# Reshaping a nanobody against a GAF domain

A helix-borne tyrosine, next to a glutamate, marks the site on this target, a GAF domain-containing protein from Burkholderiales. The structures and binding effects described here all come from computation, not measurement.

Target: MNTQKLDQLRAILRESGIDEGLKFLNELTDHRYTAVYRLHDSVLKNLALYDKAGEVKPEYLAEVPLDVSFCQFVLRDGKFLTSDSARDERLDGHPYKGVMMAYHGVPVSDQRGQLVGTLCHFDLVERNLSDDNYQLLQQAGVVLRDFLATD

Starting nanobody: QVQLQESGGGLVMTGGSLRLSCAVSGRTSDIIRLAWFRQAPGKEREFVSGMYWFPGKTYSADSVKDRFTISRDKTKNTVYLQMNSLKPEDTAVYYCAAVRRLSPSKELKPSEIDYWGQGTQVTVSS

Backbone model:
Amino acid sequence: MNTQKLDQLRAILRESGIDEGLKFLNELTDHRYTAVYRLHDSVLKNLALYDKAGEVKPEYLAEVPLDVSFCQFVLRDGKFLTSDSARDERLDGHPYKGVMMAYHGVPVSDQRGQLVGTLCHFDLVERNLSDDNYQLLQQAGVVLRDFLATD
Amino acid sequence: QVQLQESGGGLVMTGGSLRLSCAVSGRTSDIIRLAWFRQAPGKEREFVSGMYWFPGKTYSADSVKDRFTISRDKTKNTVYLQMNSLKPEDTAVYYCAAVRRLSPSKELKPSEIDYWGQGTQVTVSS
Repeated sequence: MNTQKLDQLRAILRESGIDEGLKFLNELTDHRYTAVYRLHDSVLKNLALYDKAGEVKPEYLAEVPLDVSFCQFVLRDGKFLTSDSARDERLDGHPYKGVMMAYHGVPVSDQRGQLVGTLCHFDLVERNLSDDNYQLLQQAGVVLRDFLATD
Repeated sequence: QVQLQESGGGLVMTGGSLRLSCAVSGRTSDIIRLAWFRQAPGKEREFVSGMYWFPGKTYSADSVKDRFTISRDKTKNTVYLQMNSLKPEDTAVYYCAAVRRLSPSKELKPSEIDYWGQGTQVTVSS
């Protein structure tokens, strides 16, 4: 039940922090990565990333220009979901079509409802996200507003 | 730190073939794209062929796209440029190049390159 998983996520975030929260979300999916990005001056800066493979985060995942990201569509449209970007005509002409293969992203807002970032599952191979796990991700994006650093 | 070491250059007759290699070492996890450039005498370095490190998607300049193929051997961290149907106009120093940052450009520009190899000479004679 998503209500139980959301309660588990809140407890993990409170007791263990955002990295363990992302691990919890990621382990419900086959996606390699689960991450939170914050928009700052047209760059998405990674606040946290869980890599199922446990590798060192490369620089290209730490800071992503908005115009080459799939996050731009999340911020514009309220979500962006693609299981196979190579076949996704919405990405025609995009330099990372067929490179970032799977992306399932939702917005993160601040306390005033301002869109400040994204929460996403992504992978370099095709991945599906179930409707239940999409709803959980969307709800997790709302929960995260209470656990992001304030100014 | 990423190191790039080219090999396979040499003298070849018009119509011949040559295969360049680029051994990639160091923190290869920082690389997002790798490319071959070339510089003919008196000219600027120009893009020849490139690939995304993952999943291996490639792009080539129009002037070589039917004759040159970039490829990768993941087990050896080695990138190749197979050059077929060589012409005197292909004479140049060929450079292996890598970047660690995302670029909106399909053909990488020299100014975007984070790491260069030393280059290998290819000479195509009549």

Numbering runs sequentially along each chain, without an antibody scheme. All changes are in the nanobody's binding loops (CDRs). Each mutant is built on and compared with the working design, the best so far.

## Y52H + P104V

What follows from histidine in CDR2 and valine in CDR3? Predicted binding is reduced, and the mutant's placement is uncertain. Binder Y52 hydrogen-bonds to the target's P95 backbone and lies against its Y96 and V99, while binder P104 meets target V68. A smaller, polar ring or a looser loop could be responsible.

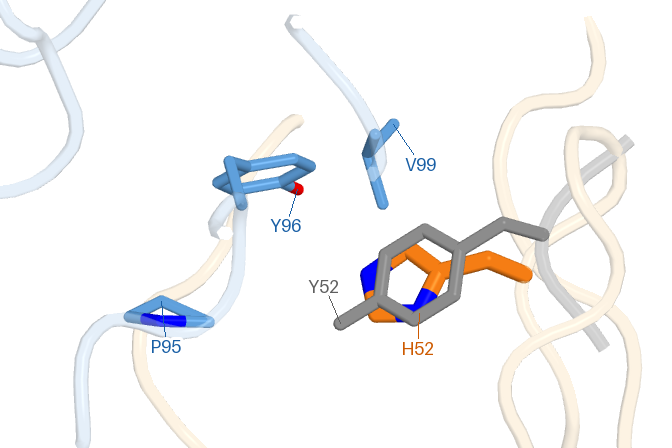
Y52H beside target P95, Y96 and V99, with the old side chain gray, the new orange and the target blue. Only one of the repeated predictions is pictured each time, with dashes for its possible hydrogen bonds; only those that persist from model to model count as bonds in the text.

## Y52F + L102M

How do phenylalanine and methionine fare? They outperform in silico and enter the working design. F52 gives up the hydrogen bond but keeps target Y96 and V99. M102 loses target P65 but retains Y60, V64, V68 and Y96, a largely hydrophobic patch that may suit its flexible chain.

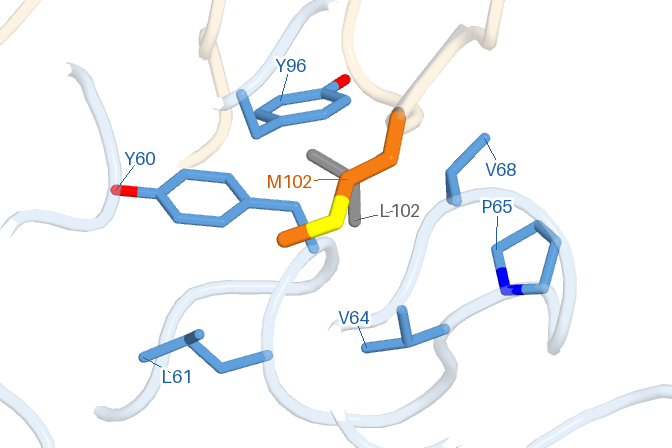
L102M among target Y60, L61, V64, P65, V68 and Y96.

## S29D + P104E

What do two added acids do? The mutant ranks far lower, with no reliable placement. Binder S29 only grazes target P58 and Y60, but E104 would put a charge against hydrophobic target V68 and near D67, plausibly a poor match.

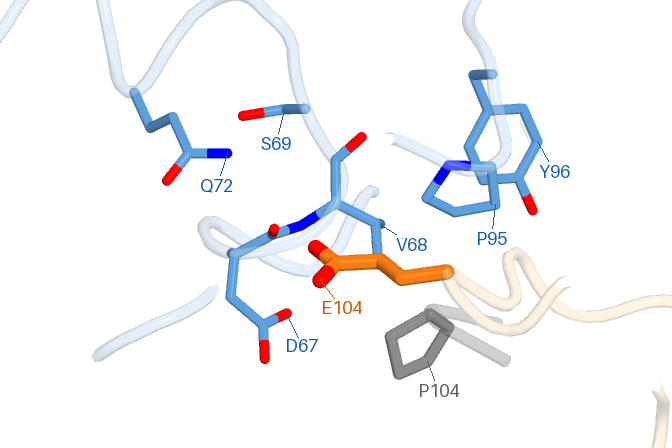
P104E overlaid on the earlier pose, near target D67, V68 and Y96.

## S29I + F54W

Do larger hydrophobic side chains matter here? Predicted binding is essentially unchanged, so the working design stays. I29 reaches target V56, W54 meets target L124, and binder K57 gains a hydrogen bond to the target's P95 backbone. The extra contacts bring no evident benefit.

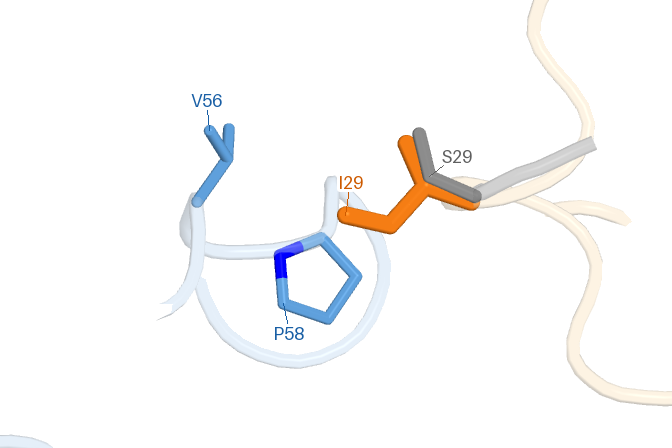
S29I beside target V56 and P58.

## R100W + P104A

What about tryptophan and alanine in CDR3? The modelled interaction gets weaker. W100 rests against target E59, replacing arginine's salt bridge, and A104 only brushes target V68, D67 and P95. These losses may outweigh binder I32's new contact with target Y96.

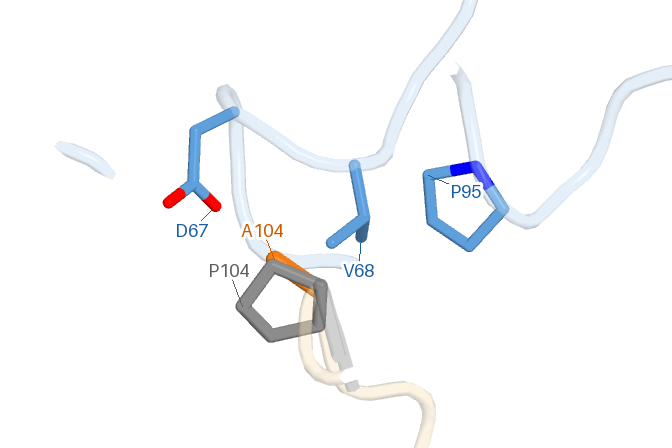
P104A beside target D67, V68 and P95.

## I32G + M102L

How does glycine in CDR1 fare alongside leucine's return? The mutant underperforms badly in silico and cannot be placed reliably. Glycine removes the side chain touching target Y60. That seems the likelier cause, since the starting nanobody docks with L102.

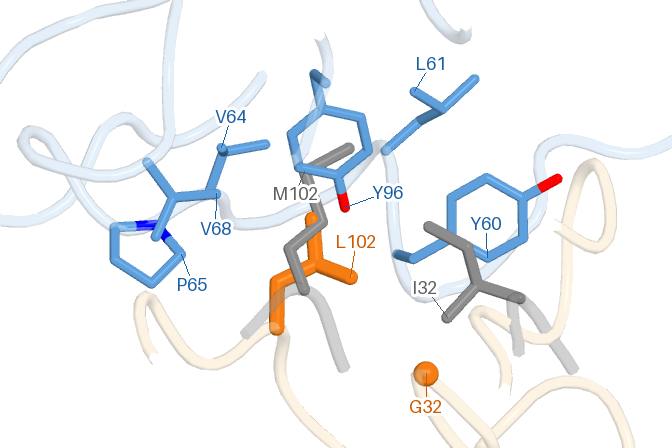
M102L and I32G with target Y60, V64, V68 and Y96.

## F52L + K57Q

What happens with leucine and glutamine in CDR2? Predicted binding is sharply reduced, leaving the pose unresolved. Binder F52 lies against target Y96 and V99, and binder K57 hydrogen-bonds to the target's K97 backbone. Leucine lacks the flat ring and glutamine lacks lysine's reach and charge, so either could matter.

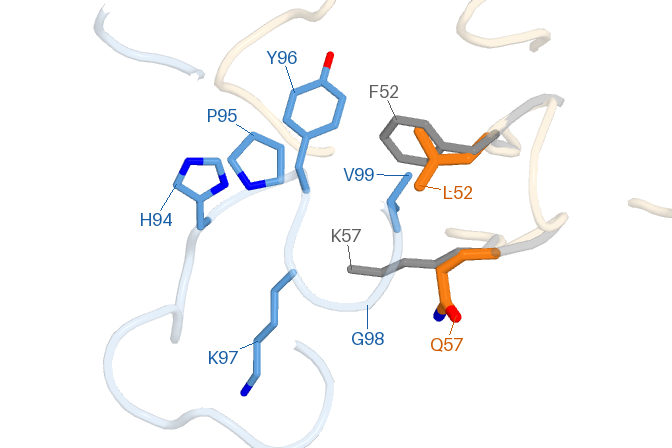
F52L and K57Q overlaid on the earlier pose, near target Y96, K97 and V99.

## S29K + K106D

What do new charges at the rim do? The mutant ranks lower. K29 skims target E55, P58 and Y60 without forming a salt bridge, and D106, like the lysine before it, scarcely meets target P95. These faint contacts don't explain the drop.

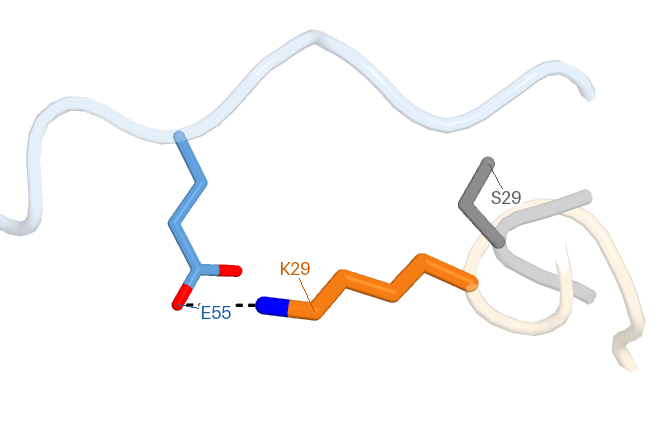
S29K near target E55.

## F52Y + P55I

How does tyrosine's return pair with isoleucine? The pair underperforms in silico. Y52 regains its hydrogen bond to target P95, and I55 keeps proline's contact with target V99. Binder F54 gains target Y60, and binder R101 a salt bridge to target E59. However, binder D30 loses its hydrogen bond to the E59 backbone, possibly the costlier shift.

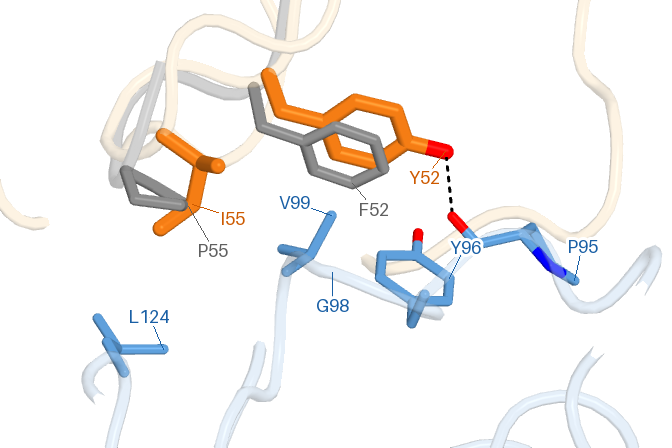
F52Y and P55I beside target P95, Y96, V99 and L124.

## P55V + R100I

What comes of valine in CDR2 and isoleucine in CDR3? Predicted binding is improved, and both are carried forward. V55 keeps target V99, and binder F54 gains target Y60. I100 trades the salt bridge for nonpolar contact with target E59 and a main-chain hydrogen bond to Y60. Its branched shape may position the backbone favorably.

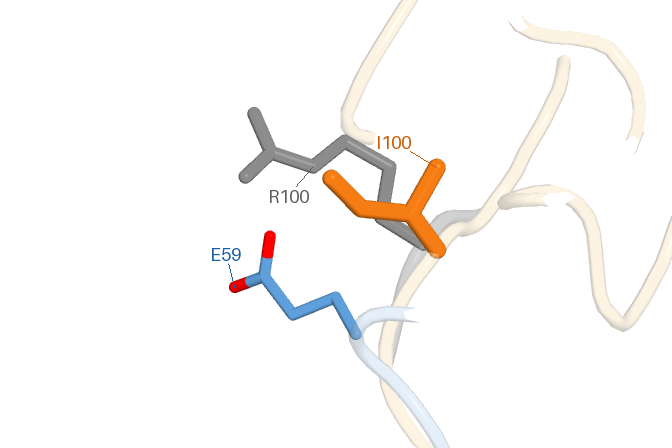
R100I beside target E59.

## R27N + F54L

What is the effect of asparagine in CDR1 and leucine in CDR2? The mutant ranks about level and is not adopted. N27 drops arginine's fleeting contacts with target V56 and K57, while L54 keeps target L124 but loses Y60. The lost contacts appear dispensable.

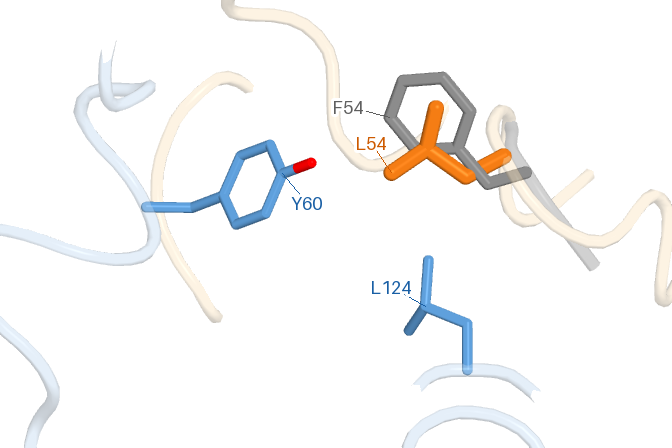
F54L with target Y60 and L124.

## I32F + K57Y

How do two new aromatic rings fare? The modelled interaction gets much weaker, with no dependable pose. Phenylalanine may crowd binder I32's place against target Y60 and Y96, and tyrosine may not reproduce binder K57's hydrogen bond to the target's K97 backbone.

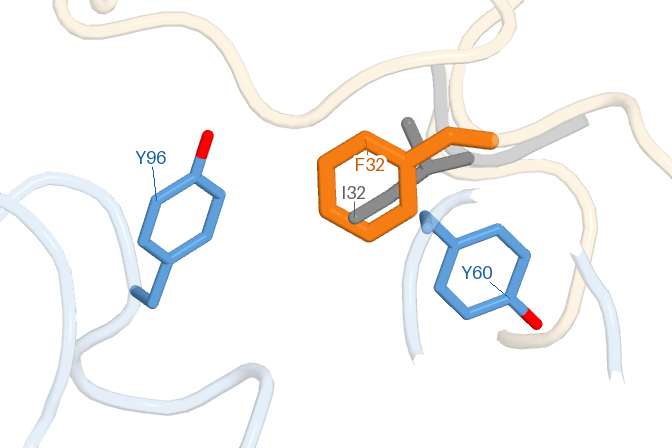
I32F beside target Y60 and Y96.

## S29Y + K57Q

What about tyrosine at the rim with glutamine in CDR2? The mutant ranks far lower, and its placement is doubtful. Binder S29 hardly engages target P58 and Y60, so suspicion falls on losing lysine's bond to target K97, though Y29 could also clash.

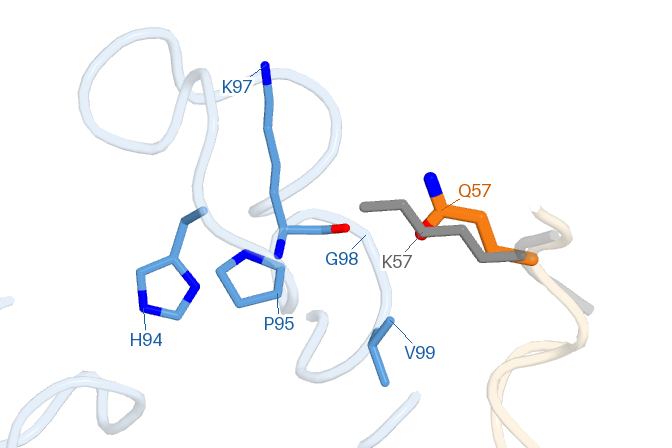
K57Q overlaid on the earlier pose, near target P95, K97 and V99.

## Y59F + M102L

What follows from removing a CDR2 hydroxyl and restoring leucine? Predicted binding is reduced. F59, like the tyrosine, just grazes target P95. L102 regains target P65, but binder I100 loses its contact with target E59 and its hydrogen bond to Y60. Branched leucine may nudge CDR3 out of position.

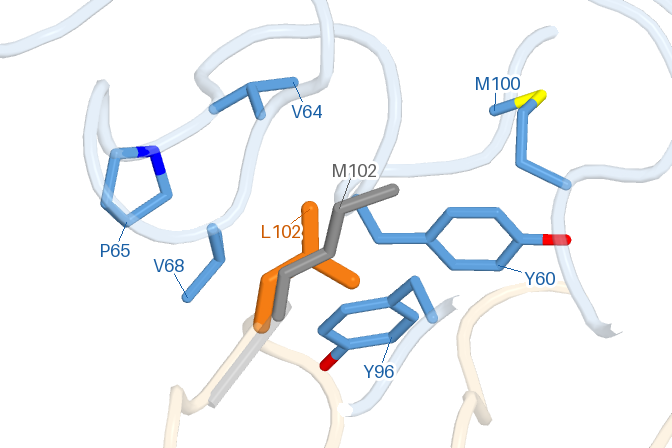
M102L among target Y60, V64, P65, V68, Y96 and M100.

## D30S + S103D

What if an aspartate and a serine trade places? The mutant underperforms heavily in silico, without a trustworthy pose. Binder D30 hydrogen-bonds to the target's E59 backbone, and binder S103's backbone bonds to target Y96. Serine may fall short of the first bond, and aspartate's charge may disturb the second.

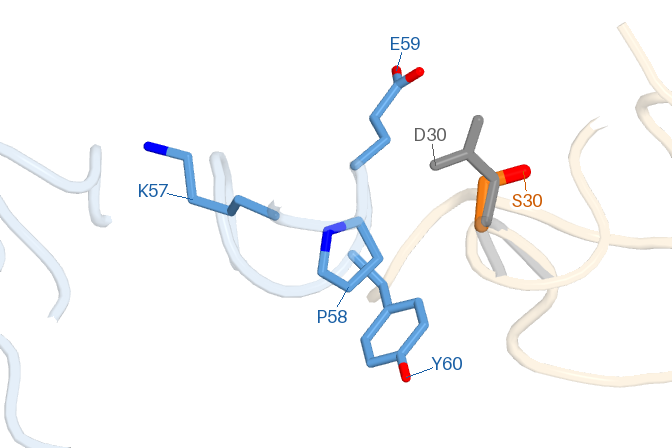
D30S overlaid on the earlier pose, near target K57, P58, E59 and Y60.

## F54P + K106L

How do proline in CDR2 and leucine in CDR3 fare? The modelled interaction gets much stronger, and this becomes the working design. P54 keeps target Y60, while binder V55 takes over target L124. Binder R33 gains a hydrogen bond to target Y96, and binder D30 settles against target E59. Neither K106 nor L106 makes steady contact here. Proline may reshape CDR2, but neither change is tested alone.

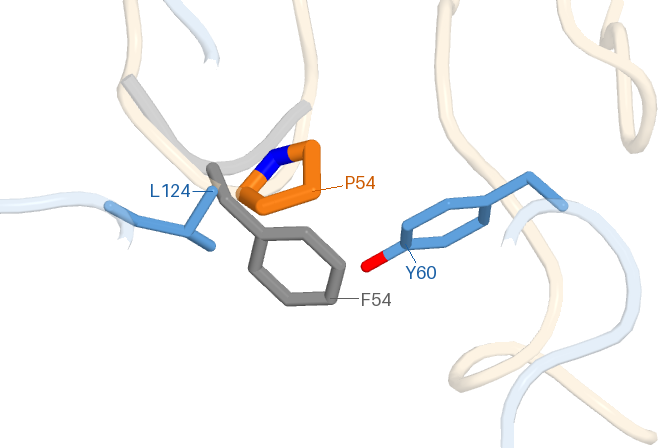
F54P with target Y60 and L124.

## I32M + E107P

What do methionine in CDR1 and proline in CDR3 bring? The mutant ranks higher, and both are kept, although binder D30 now sits near the like-charged target E59. M32 touches target Y96 as well as Y60, perhaps helped by its flexibility. Position 107 has no lasting target contact before or after, so any effect is probably indirect.

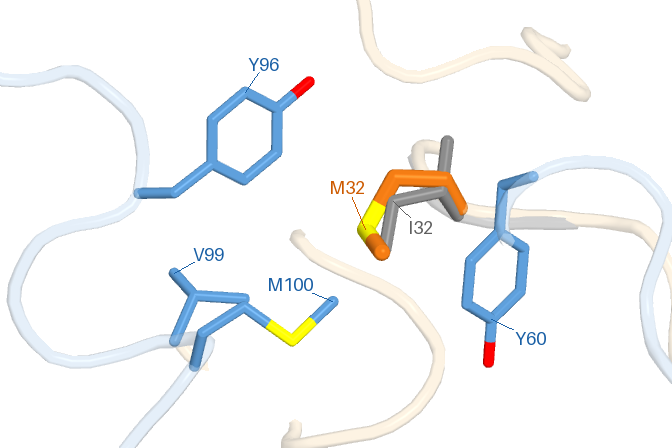
I32M among target Y60, Y96, V99 and M100.

## M32K + K57Q

What happens with lysine in CDR1 and glutamine in CDR2? Predicted binding is greatly reduced, and the pose is uncertain. K32 would put a charge against target Y60 and Y96, while Q57 again removes the lysine that bonds to target K97. Either could account for the loss.

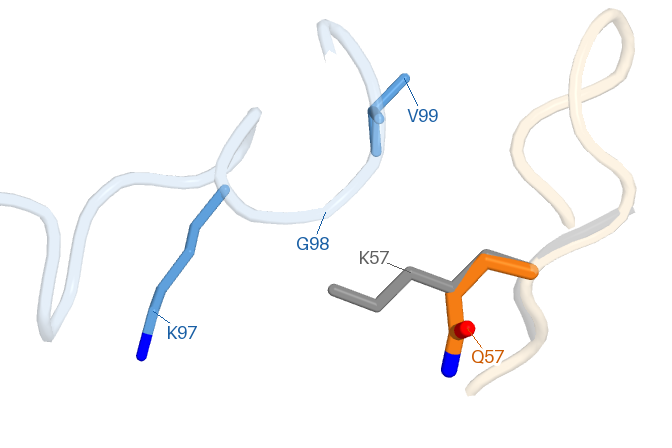
K57Q overlaid on the earlier pose, near target K97, G98 and V99.

## The final design

The best design carries I32M + Y52F + F54P + P55V + R100I + L102M + K106L + E107P. It far outperforms the start in silico, with a confidently modelled interface in which binder L106 now touches target P95 and binder M102 reaches target M100.

Final nanobody: QVQLQESGGGLVMTGGSLRLSCAVSGRTSDIMRLAWFRQAPGKEREFVSGMFWPVGKTYSADSVKDRFTISRDKTKNTVYLQMNSLKPEDTAVYYCAAVIRMSPSLPLKPSEIDYWGQGTQVTVSS

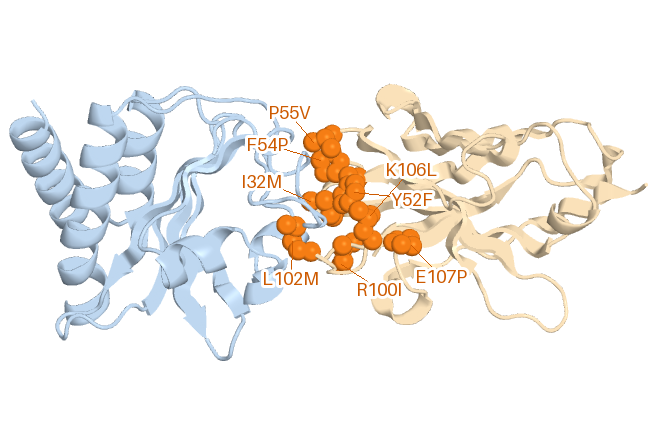
The final complex, target pale blue and nanobody pale orange, with changed side chains as orange spheres.

## What this target wants

The predictions favor nonpolar cover for target Y60 and Y96: flexible methionines at binder positions 32 and 102, phenylalanine at 52 and proline at 54. Valine at 55 covers target V99 and L124, and isoleucine at 100 meets E59 without needing a salt bridge.

They also favor keeping the hydrogen bonds from binder D30, K57 and I100 to the target's backbone, and from binder R33 and S103 to target Y96.

The models argue against replacing binder K57 or P104, putting glycine, phenylalanine or lysine at 32, putting histidine or leucine at 52, and adding acids at 103 or 104. Because every change comes paired, these preferences for single positions remain inferences.